# Reviewing a nanobody interface with endoribonuclease YbeY

This site on the bacterial endoribonuclease YbeY posed a problem of mixed chemistry: hydrophobic side chains, which favor burial, lay among charged and polar groups, which need water or a partner. Every structure and binding effect described here was inferred by computation, not observed.

Target sequence: MEKNKIHINCQIKNFDKTLVEMMKIAVKTTLARFNEKEHYSLSILICDDDKIKTLNATYRGISSPTDVLSFPTYERLPGTDELYLGDIAISFPTTIRQARENQHPVSQELSLLCIHGVLHLLGYDHETQEEESKMWALQNEILTALGMSTHVSGGLRA

Starting nanobody: EVQLVESGGGLVQPGGSLRLSCAASDYIDDILYMGWYRQAPGKGREFVAAIFSDGDTRYADSVKGRFTISRDNSKNTVYLQMNSLRAEDTAVYYCAAKDLFRRGYYYWGQGTQVTVSS

Structure prediction before any mutation:
Amino acid sequence: MEKNKIHINCQIKNFDKTLVEMMKIAVKTTLARFNEKEHYSLSILICDDDKIKTLNATYRGISSPTDVLSFPTYERLPGTDELYLGDIAISFPTTIRQARENQHPVSQELSLLCIHGVLHLLGYDHETQEEESKMWALQNEILTALGMSTHVSGGLRA
Amino acid sequence: EVQLVESGGGLVQPGGSLRLSCAASDYIDDILYMGWYRQAPGKGREFVAAIFSDGDTRYADSVKGRFTISRDNSKNTVYLQMNSLRAEDTAVYYCAAKDLFRRGYYYWGQGTQVTVSS
């Protein structure tokens, strides 16, 4: 849908472009569950473990790799009517490992990480058990809408 | 650090054209967009145009149809082609790069003067 703009930047050589399209579908499906009058935009960086560890250390003070990081902004972009939600970083090597551990395709794991990252940009969290339950329920509803397994596992991290 | 160097400014008659260039350092992989802002004397800095890392573009209404932003990926250079220039386009033009992960962080060039005068 033209209303939502998704900027994907990949630092992984020879990244499969079909995965880019699946990521866009997952993000658009997630955003469609929220304020339909807004023109949302956001950016996703697909990177390696070293890059995401650096981001985690620099901006969160945590010197370890993770699967996904979200950086909320929530500002209007200049010269547009777009509400820029913020930035998401996803480690592709971690995505591959988690897909293997969870015995499902890389595309499904990547979609889950995109959904998770977008929900964080929208203000969802999992610091309490109540928050975690709400977030997991919404993630499962979105995965179901994508025609994917409702089994959700792996190292989802804030 | 990202360092931005503008060039291509000058004096031009109304209706004329100029092409601005902005060369970024080789270290630009964490930039949301590169673009141009301008500041006329006694006024605030205003948005002109931007090109995102994925090639998508944005323009201020006052320059749509007259200005075109583009990027040379092999050289990390952003261009602003300014056609049908008007006196109101007179300003110092600044190249800017918006940091990807930091809210409100911009890198700025030194600026290049564009003067549209008969």

Numbering runs sequentially along each chain, not by an antibody scheme. In the starting model, CDR1 lay near target Gln11, Lys51 and Tyr84, and CDR2 near target His7 and Glu82. CDR3 reached target Leu45, Leu55, Phe71 and Thr73, while framework Phe47 rested on target Pro78 and Gly79.

## 1. F101S, R102L and R103D

One would expect the F101S, R102L, R103D mutant to bind far more weakly than the starting design. Binder Phe101 had nestled among target Leu45, Leu55, Tyr59, Phe71, Asp87 and Ala89. Binder Arg102 had leaned on target Tyr59, and binder Arg103 had hydrogen-bonded to the backbone of target Pro72 and Thr73. The mutant could not be placed reliably. Serine probably left the hydrophobic patch uncovered, though no replacement was isolated.

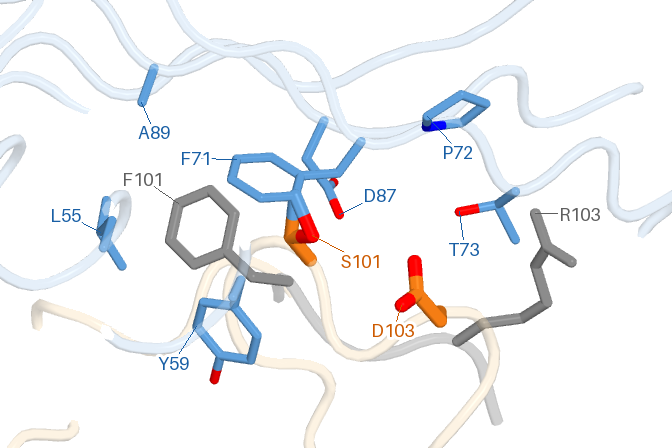
F101S and R103D, with old side chains gray and new ones orange, beside target residues in blue, including Leu55, Phe71 and Thr73. These views use one predicted model apiece and draw its polar contacts as dashes; the text follows the consensus of the predictions, so the two can differ.

## 2. D54E and F101M

Once D54E and F101M were in the sequence, predicted affinity was far lower. Binder Asp54 had rested against target His7 and hydrogen-bonded to it, but the mutant yielded no trustworthy complex. Glutamate may have overreached that partner, or flexible methionine may have covered the patch around target Phe71 less well than a rigid ring.

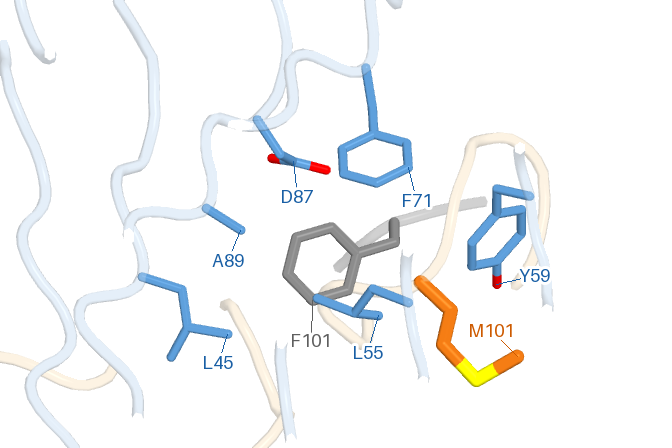
F101M among target Leu45, Leu55, Phe71 and Ala89.

## 3. D54Q and D56Y

For predicted binding, D54Q with D56Y was severely detrimental. Binder Asp54 had been bonded to target His7, while binder Asp56 had only grazed target Lys5 and His7. The new contacts were too uncertain to describe. Removing negative charge near that lysine, or adding bulk there, could have been responsible.

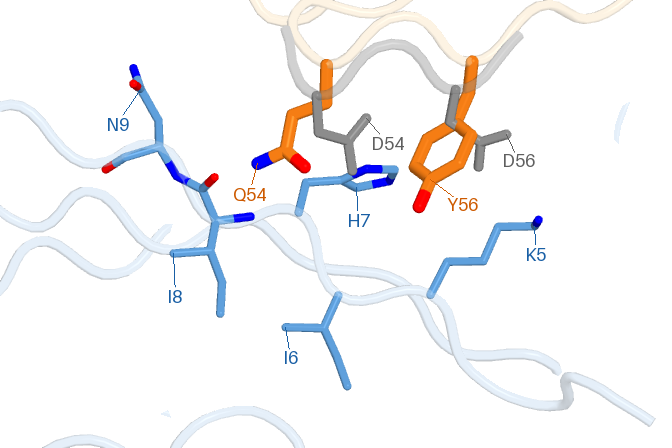
D54Q and D56Y beside target Lys5, His7 and Asn9.

## 4. S53K, D99H and F101D

With S53K, D99H and F101D, the binder was predicted to hold the target far more loosely, and no dependable arrangement emerged. Binder Ser53 and Asp99 had merely skimmed target Asn9 and Tyr59, respectively. Aspartate at binder position 101 was a plausible culprit, since it would put a negative charge among hydrophobic residues and beside target Asp87, but the other replacements could have contributed.

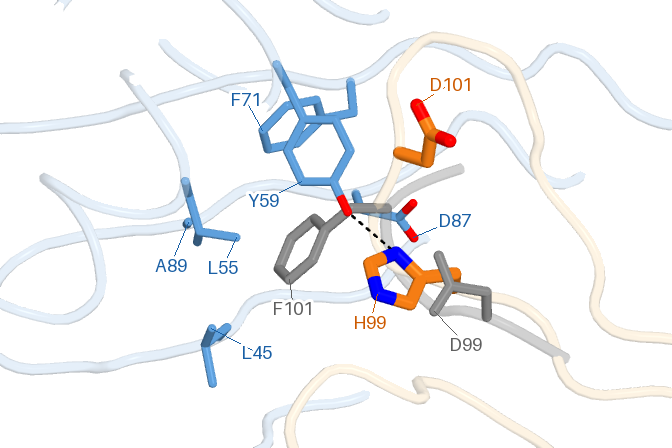
F101D and D99H near target Leu45, Tyr59, Phe71 and Asp87.

## 5. R58H and R103P

Under R58H and R103P, the modelled interface became weaker, leaving the starting design as the running best. Binder Arg58 had touched target Thr80 and formed a salt bridge with target Glu82, despite the nearby positive charge of target Lys5. Histidine hardly reached them. Proline lost the hydrogen bonds to target Pro72 and Thr73, although binder Phe101 gained a backbone hydrogen bond to target Asp87. The lost contacts were not necessarily the cause, because proline could also have constrained CDR3 unfavorably.

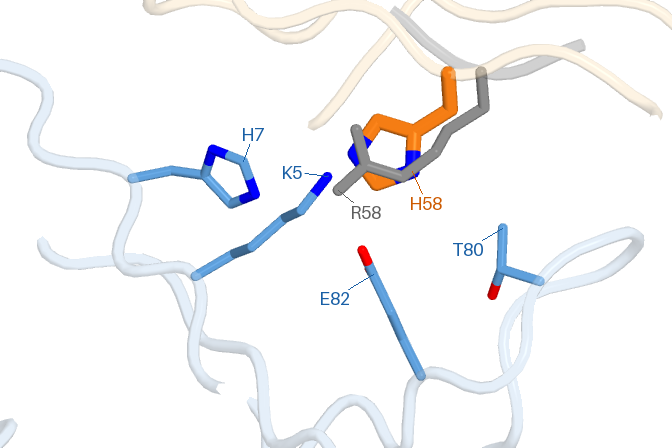
R58H beside target Lys5, His7, Thr80 and Glu82.

## 6. Y33F, S53G and K98R

One would expect the Y33F, S53G, K98R mutant to bind more tightly than the running best, and all three replacements were carried forward. Binder Lys98 had lacked a stable partner, whereas arginine formed a salt bridge with target Glu75, perhaps helped by its broad guanidinium group. Binder positions 33 and 53 stayed peripheral. Binder Arg58 also no longer sat close to target Lys5, so the gain could not be assigned to K98R alone.

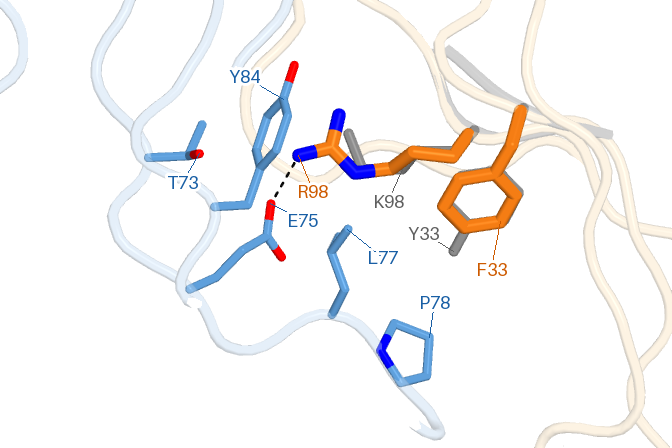
K98R and Y33F near target Glu75, Leu77 and Pro78.

## 7. D99L and G104Q

Once D99L and G104Q were added, computed affinity was higher, and this mutant became the running best. Neither side chain at binder position 99 kept a steady contact. Binder Gly104 had brushed target Thr73, and glutamine brushed target Glu75 instead. These contacts did not explain the gain.

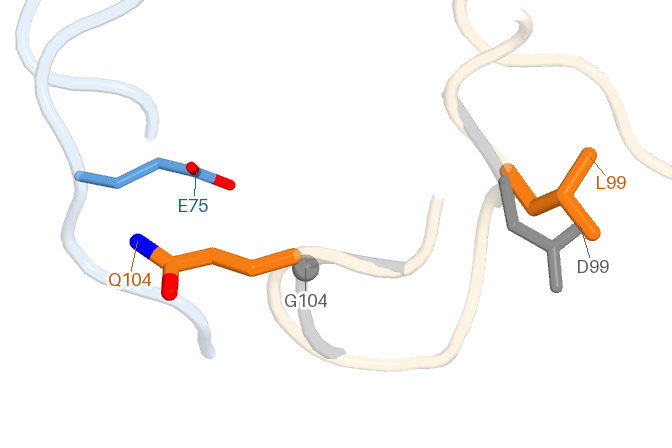
G104Q and D99L with target Glu75.

## 8. F33L, G53V and L100F

As far as predicted binding went, F33L, G53V and L100F were detrimental. Binder Leu100 had rested on target Asp87, and phenylalanine added target Asn9 and Ser43. Binder Val53 pressed on that asparagine more than glycine had, while binder position 33 lost its faint contacts. Elsewhere, a salt bridge that binder Asp29 had by then formed with target Lys51 disappeared, as did packing against target Leu77 and Thr73. Added bulk may have unsettled the wider fit.

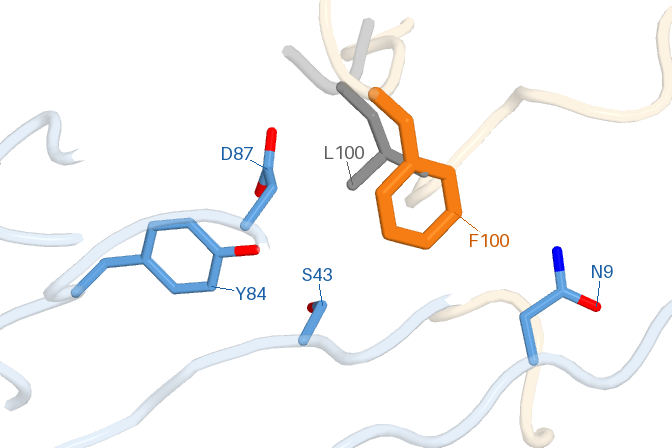
L100F beside target Asn9, Ser43, Tyr84 and Asp87.

## 9. D29E, F52H and L100F

Carrying D29E, F52H and L100F, the binder was expected to bind far more loosely. Binder Glu29 kept the charge of aspartate but lost its salt bridge to target Lys51. Binder Phe52 had spanned target His7 and Leu77, whereas the more polar histidine retained only His7. Binder Phe100 spread beyond target Asp87 onto Asn9, Ser43, Ile44 and Leu45, but packing against target Thr73 and Thr80 vanished. Extra local contact apparently failed to repay the losses.

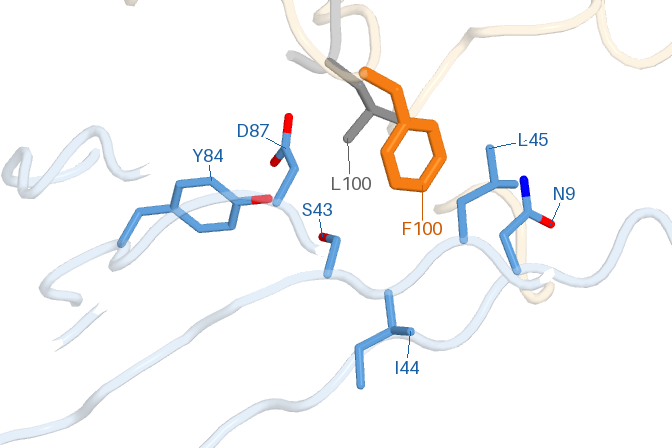
L100F beside target Ser43, Ile44, Leu45 and Asp87.

## 10. L100I, F101V and R103Y

Under L100I, F101V and R103Y, the predicted interface became far weaker. The binder shifted, and its Ile100 moved onto target Leu45, Leu55, Phe71 and Ala89, formerly covered by binder Phe101. Binder Val101 retained only target Tyr59, and binder Tyr103 lacked arginine's hydrogen bond to target Thr73. The rearrangement suggested that a branched aliphatic side chain could occupy the patch without matching the ring's fit.

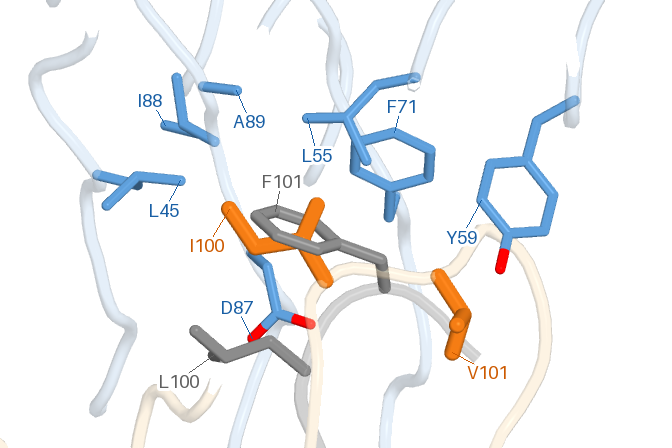
F101V and L100I among target Leu45, Leu55, Tyr59 and Phe71.

## 11. R58N and Y59G

As a result of R58N and Y59G in the binder, predicted affinity was about the same, and the running best was retained. Asparagine gave up arginine's salt bridge to target Glu82 and its close contact with target Thr80. The binder's own Tyr59 had scarcely met target Gly79, and glycine did likewise. The bridge therefore seemed dispensable, unless Y59G compensated for it.

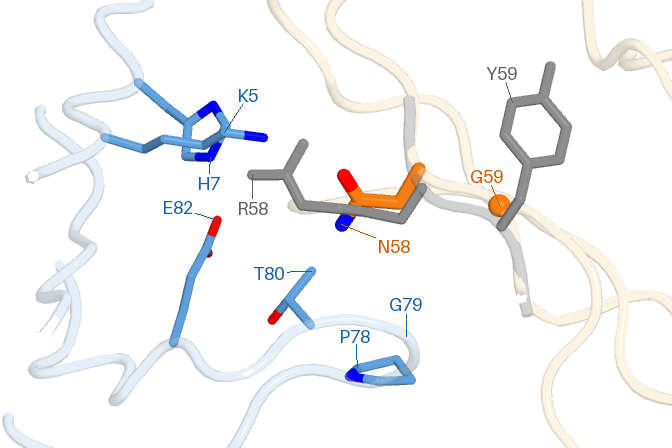
Binder R58N and Y59G near target Gly79, Thr80 and Glu82.

## 12. R102E and R103G

One would expect the R102E, R103G mutant to bind more tightly, and it became the running best. Binder position 102 stayed at the fringe of target Tyr59, while glycine surrendered arginine's hydrogen bond and packing at target Thr73. However, binder Phe101 gained target Ile88 and exchanged packing against target Tyr59 for a backbone hydrogen bond. Binder Asp30 also gained a hydrogen bond to target Gln11. A more flexible or less positive CDR3 may have seated the ring better.

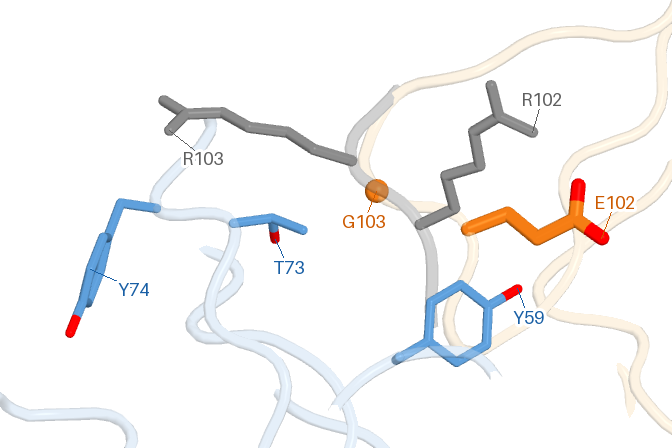
R103G and R102E near target Tyr59, Thr73 and Tyr74.

## 13. D30I, R98K and Y106L

Once D30I, R98K and Y106L were in the sequence, predicted affinity was lower. Binder Asp30 had made a hydrogen bond to target Gln11 and a salt bridge to target Lys51, whereas isoleucine lay against target Asn9 and Leu45. Binder Lys98 preserved the bridge to target Glu75, and binder position 106 lost a glancing contact with target Pro78. Losing the aspartate's polar pairings seemed the likeliest cost, though it was not tested alone.

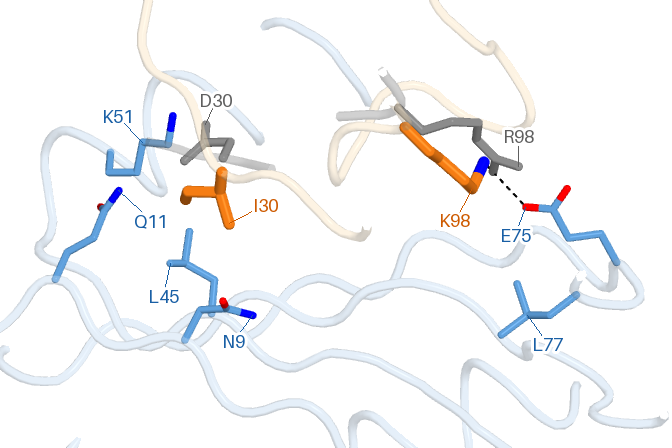
D30I and R98K near target Gln11, Leu45, Lys51 and Glu75.

## 14. D56L and Y106Q

For computed binding, D56L with Y106Q was detrimental. Binder Asp56 had by this stage formed a salt bridge with target Lys5 and settled against target His7. Leucine kept only the histidine contact. Binder Gln106 lost tyrosine's light touch on target Pro78, and binder Phe101 lost its contacts with target Tyr59 and Ile88. The missing charge offered one explanation, although this mutant and the previous one both removed binder Tyr106.

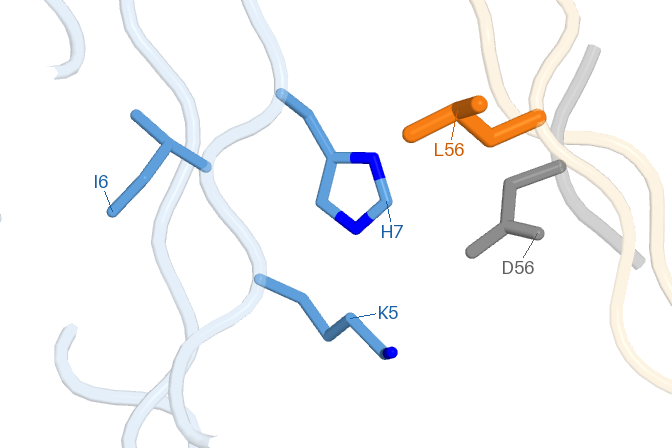
D56L beside target Lys5, Ile6 and His7.

## 15. F33L, F101W and G103L

With F33L, F101W and G103L, the modelled binder held the target more loosely. Tryptophan covered the same patch as phenylalanine, but packed against target Tyr59 in place of the backbone hydrogen bond. Binder Leu103 met target Thr73 more closely than glycine had, binder position 33 stayed marginal, and binder Asp30 lost its bond to target Gln11. The larger side chains may have disturbed hydrogen-bond geometry.

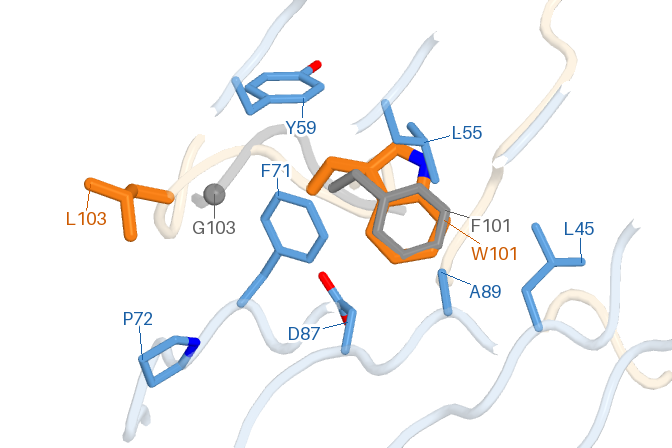
F101W and G103L among target Leu55, Tyr59, Phe71 and Pro72.

## 16. D29N, R58D and L100Y

Under D29N, R58D and L100Y, the predicted interface became weaker. Binder Asn29 turned a faint contact with target Gln11 into a backbone hydrogen bond, and binder Tyr100 reached target Leu45 as well as Asp87. Binder Asp58 paired with target Lys5 but faced the like charge of target Glu82, arginine's former partner. Binder Phe52 also left target Leu77. Repulsion, aromatic bulk or both may have outweighed the new contacts.

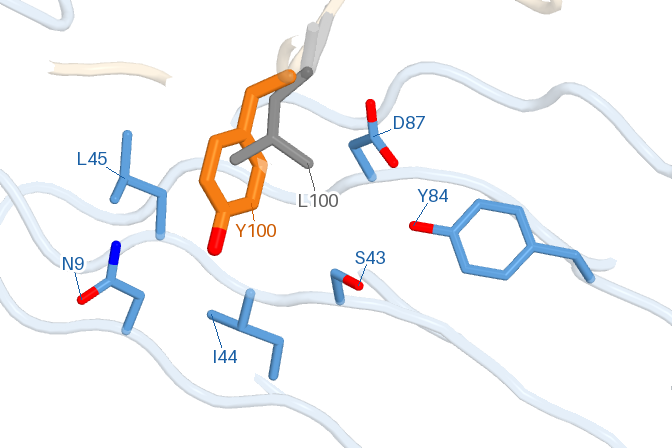
L100Y beside target Ser43, Leu45, Tyr84 and Asp87.

## What this target wants from a binder

The best design combined Y33F, S53G, K98R, D99L, R102E, R103G and G104Q. It was predicted to bind far better than the start, and its interface was modelled with confidence.

Final sequence: EVQLVESGGGLVQPGGSLRLSCAASDYIDDILFMGWYRQAPGKGREFVAAIFGDGDTRYADSVKGRFTISRDNSKNTVYLQMNSLRAEDTAVYYCAARLLFEGQYYYWGQGTQVTVSS

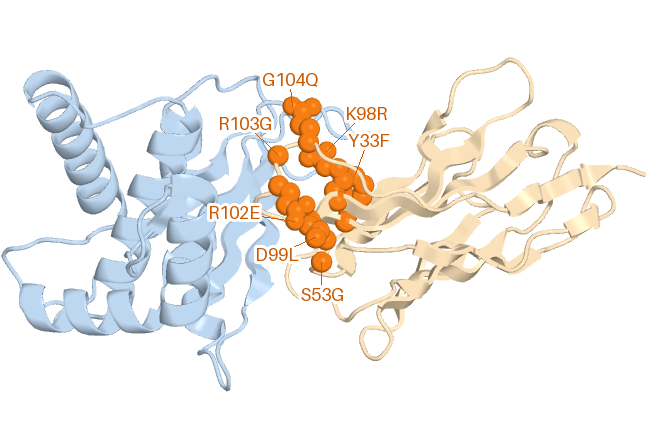
The final complex, with the target pale blue, the binder pale orange and side chains that differ from the start as orange spheres.

The predictions favored phenylalanine at binder position 101, covering target Leu45, Leu55, Phe71, Ile88 and Ala89, with backbone hydrogen bonds to target Tyr59 and Asp87. Every mutant replacing it fared worse, though each carried other replacements. Nearby, they favored binder Leu100, the Glu102 and Gly103 pair, and Leu99 with Gln104, which ultimately hydrogen-bonded to the backbone of target Thr73.

Around that core, they favored complementary polar groups: binder Asp30 for target Gln11 and Lys51, binder Asp54 and Asp56 for target His7 and Lys5, and a positive side chain at binder position 98 for target Glu75. Binder Leu32, Phe47 and Phe52 supplied hydrophobic contact with target Tyr84, Pro78 and Leu77, respectively. Binder position 58 appeared to tolerate neutral asparagine.

The predictions disfavored mutants that replaced those aspartates, put an acid beside target Glu82, or placed an aromatic ring at binder position 100. Such a ring always added local contacts, yet always came with lost packing at target Leu77 and weaker predicted binding.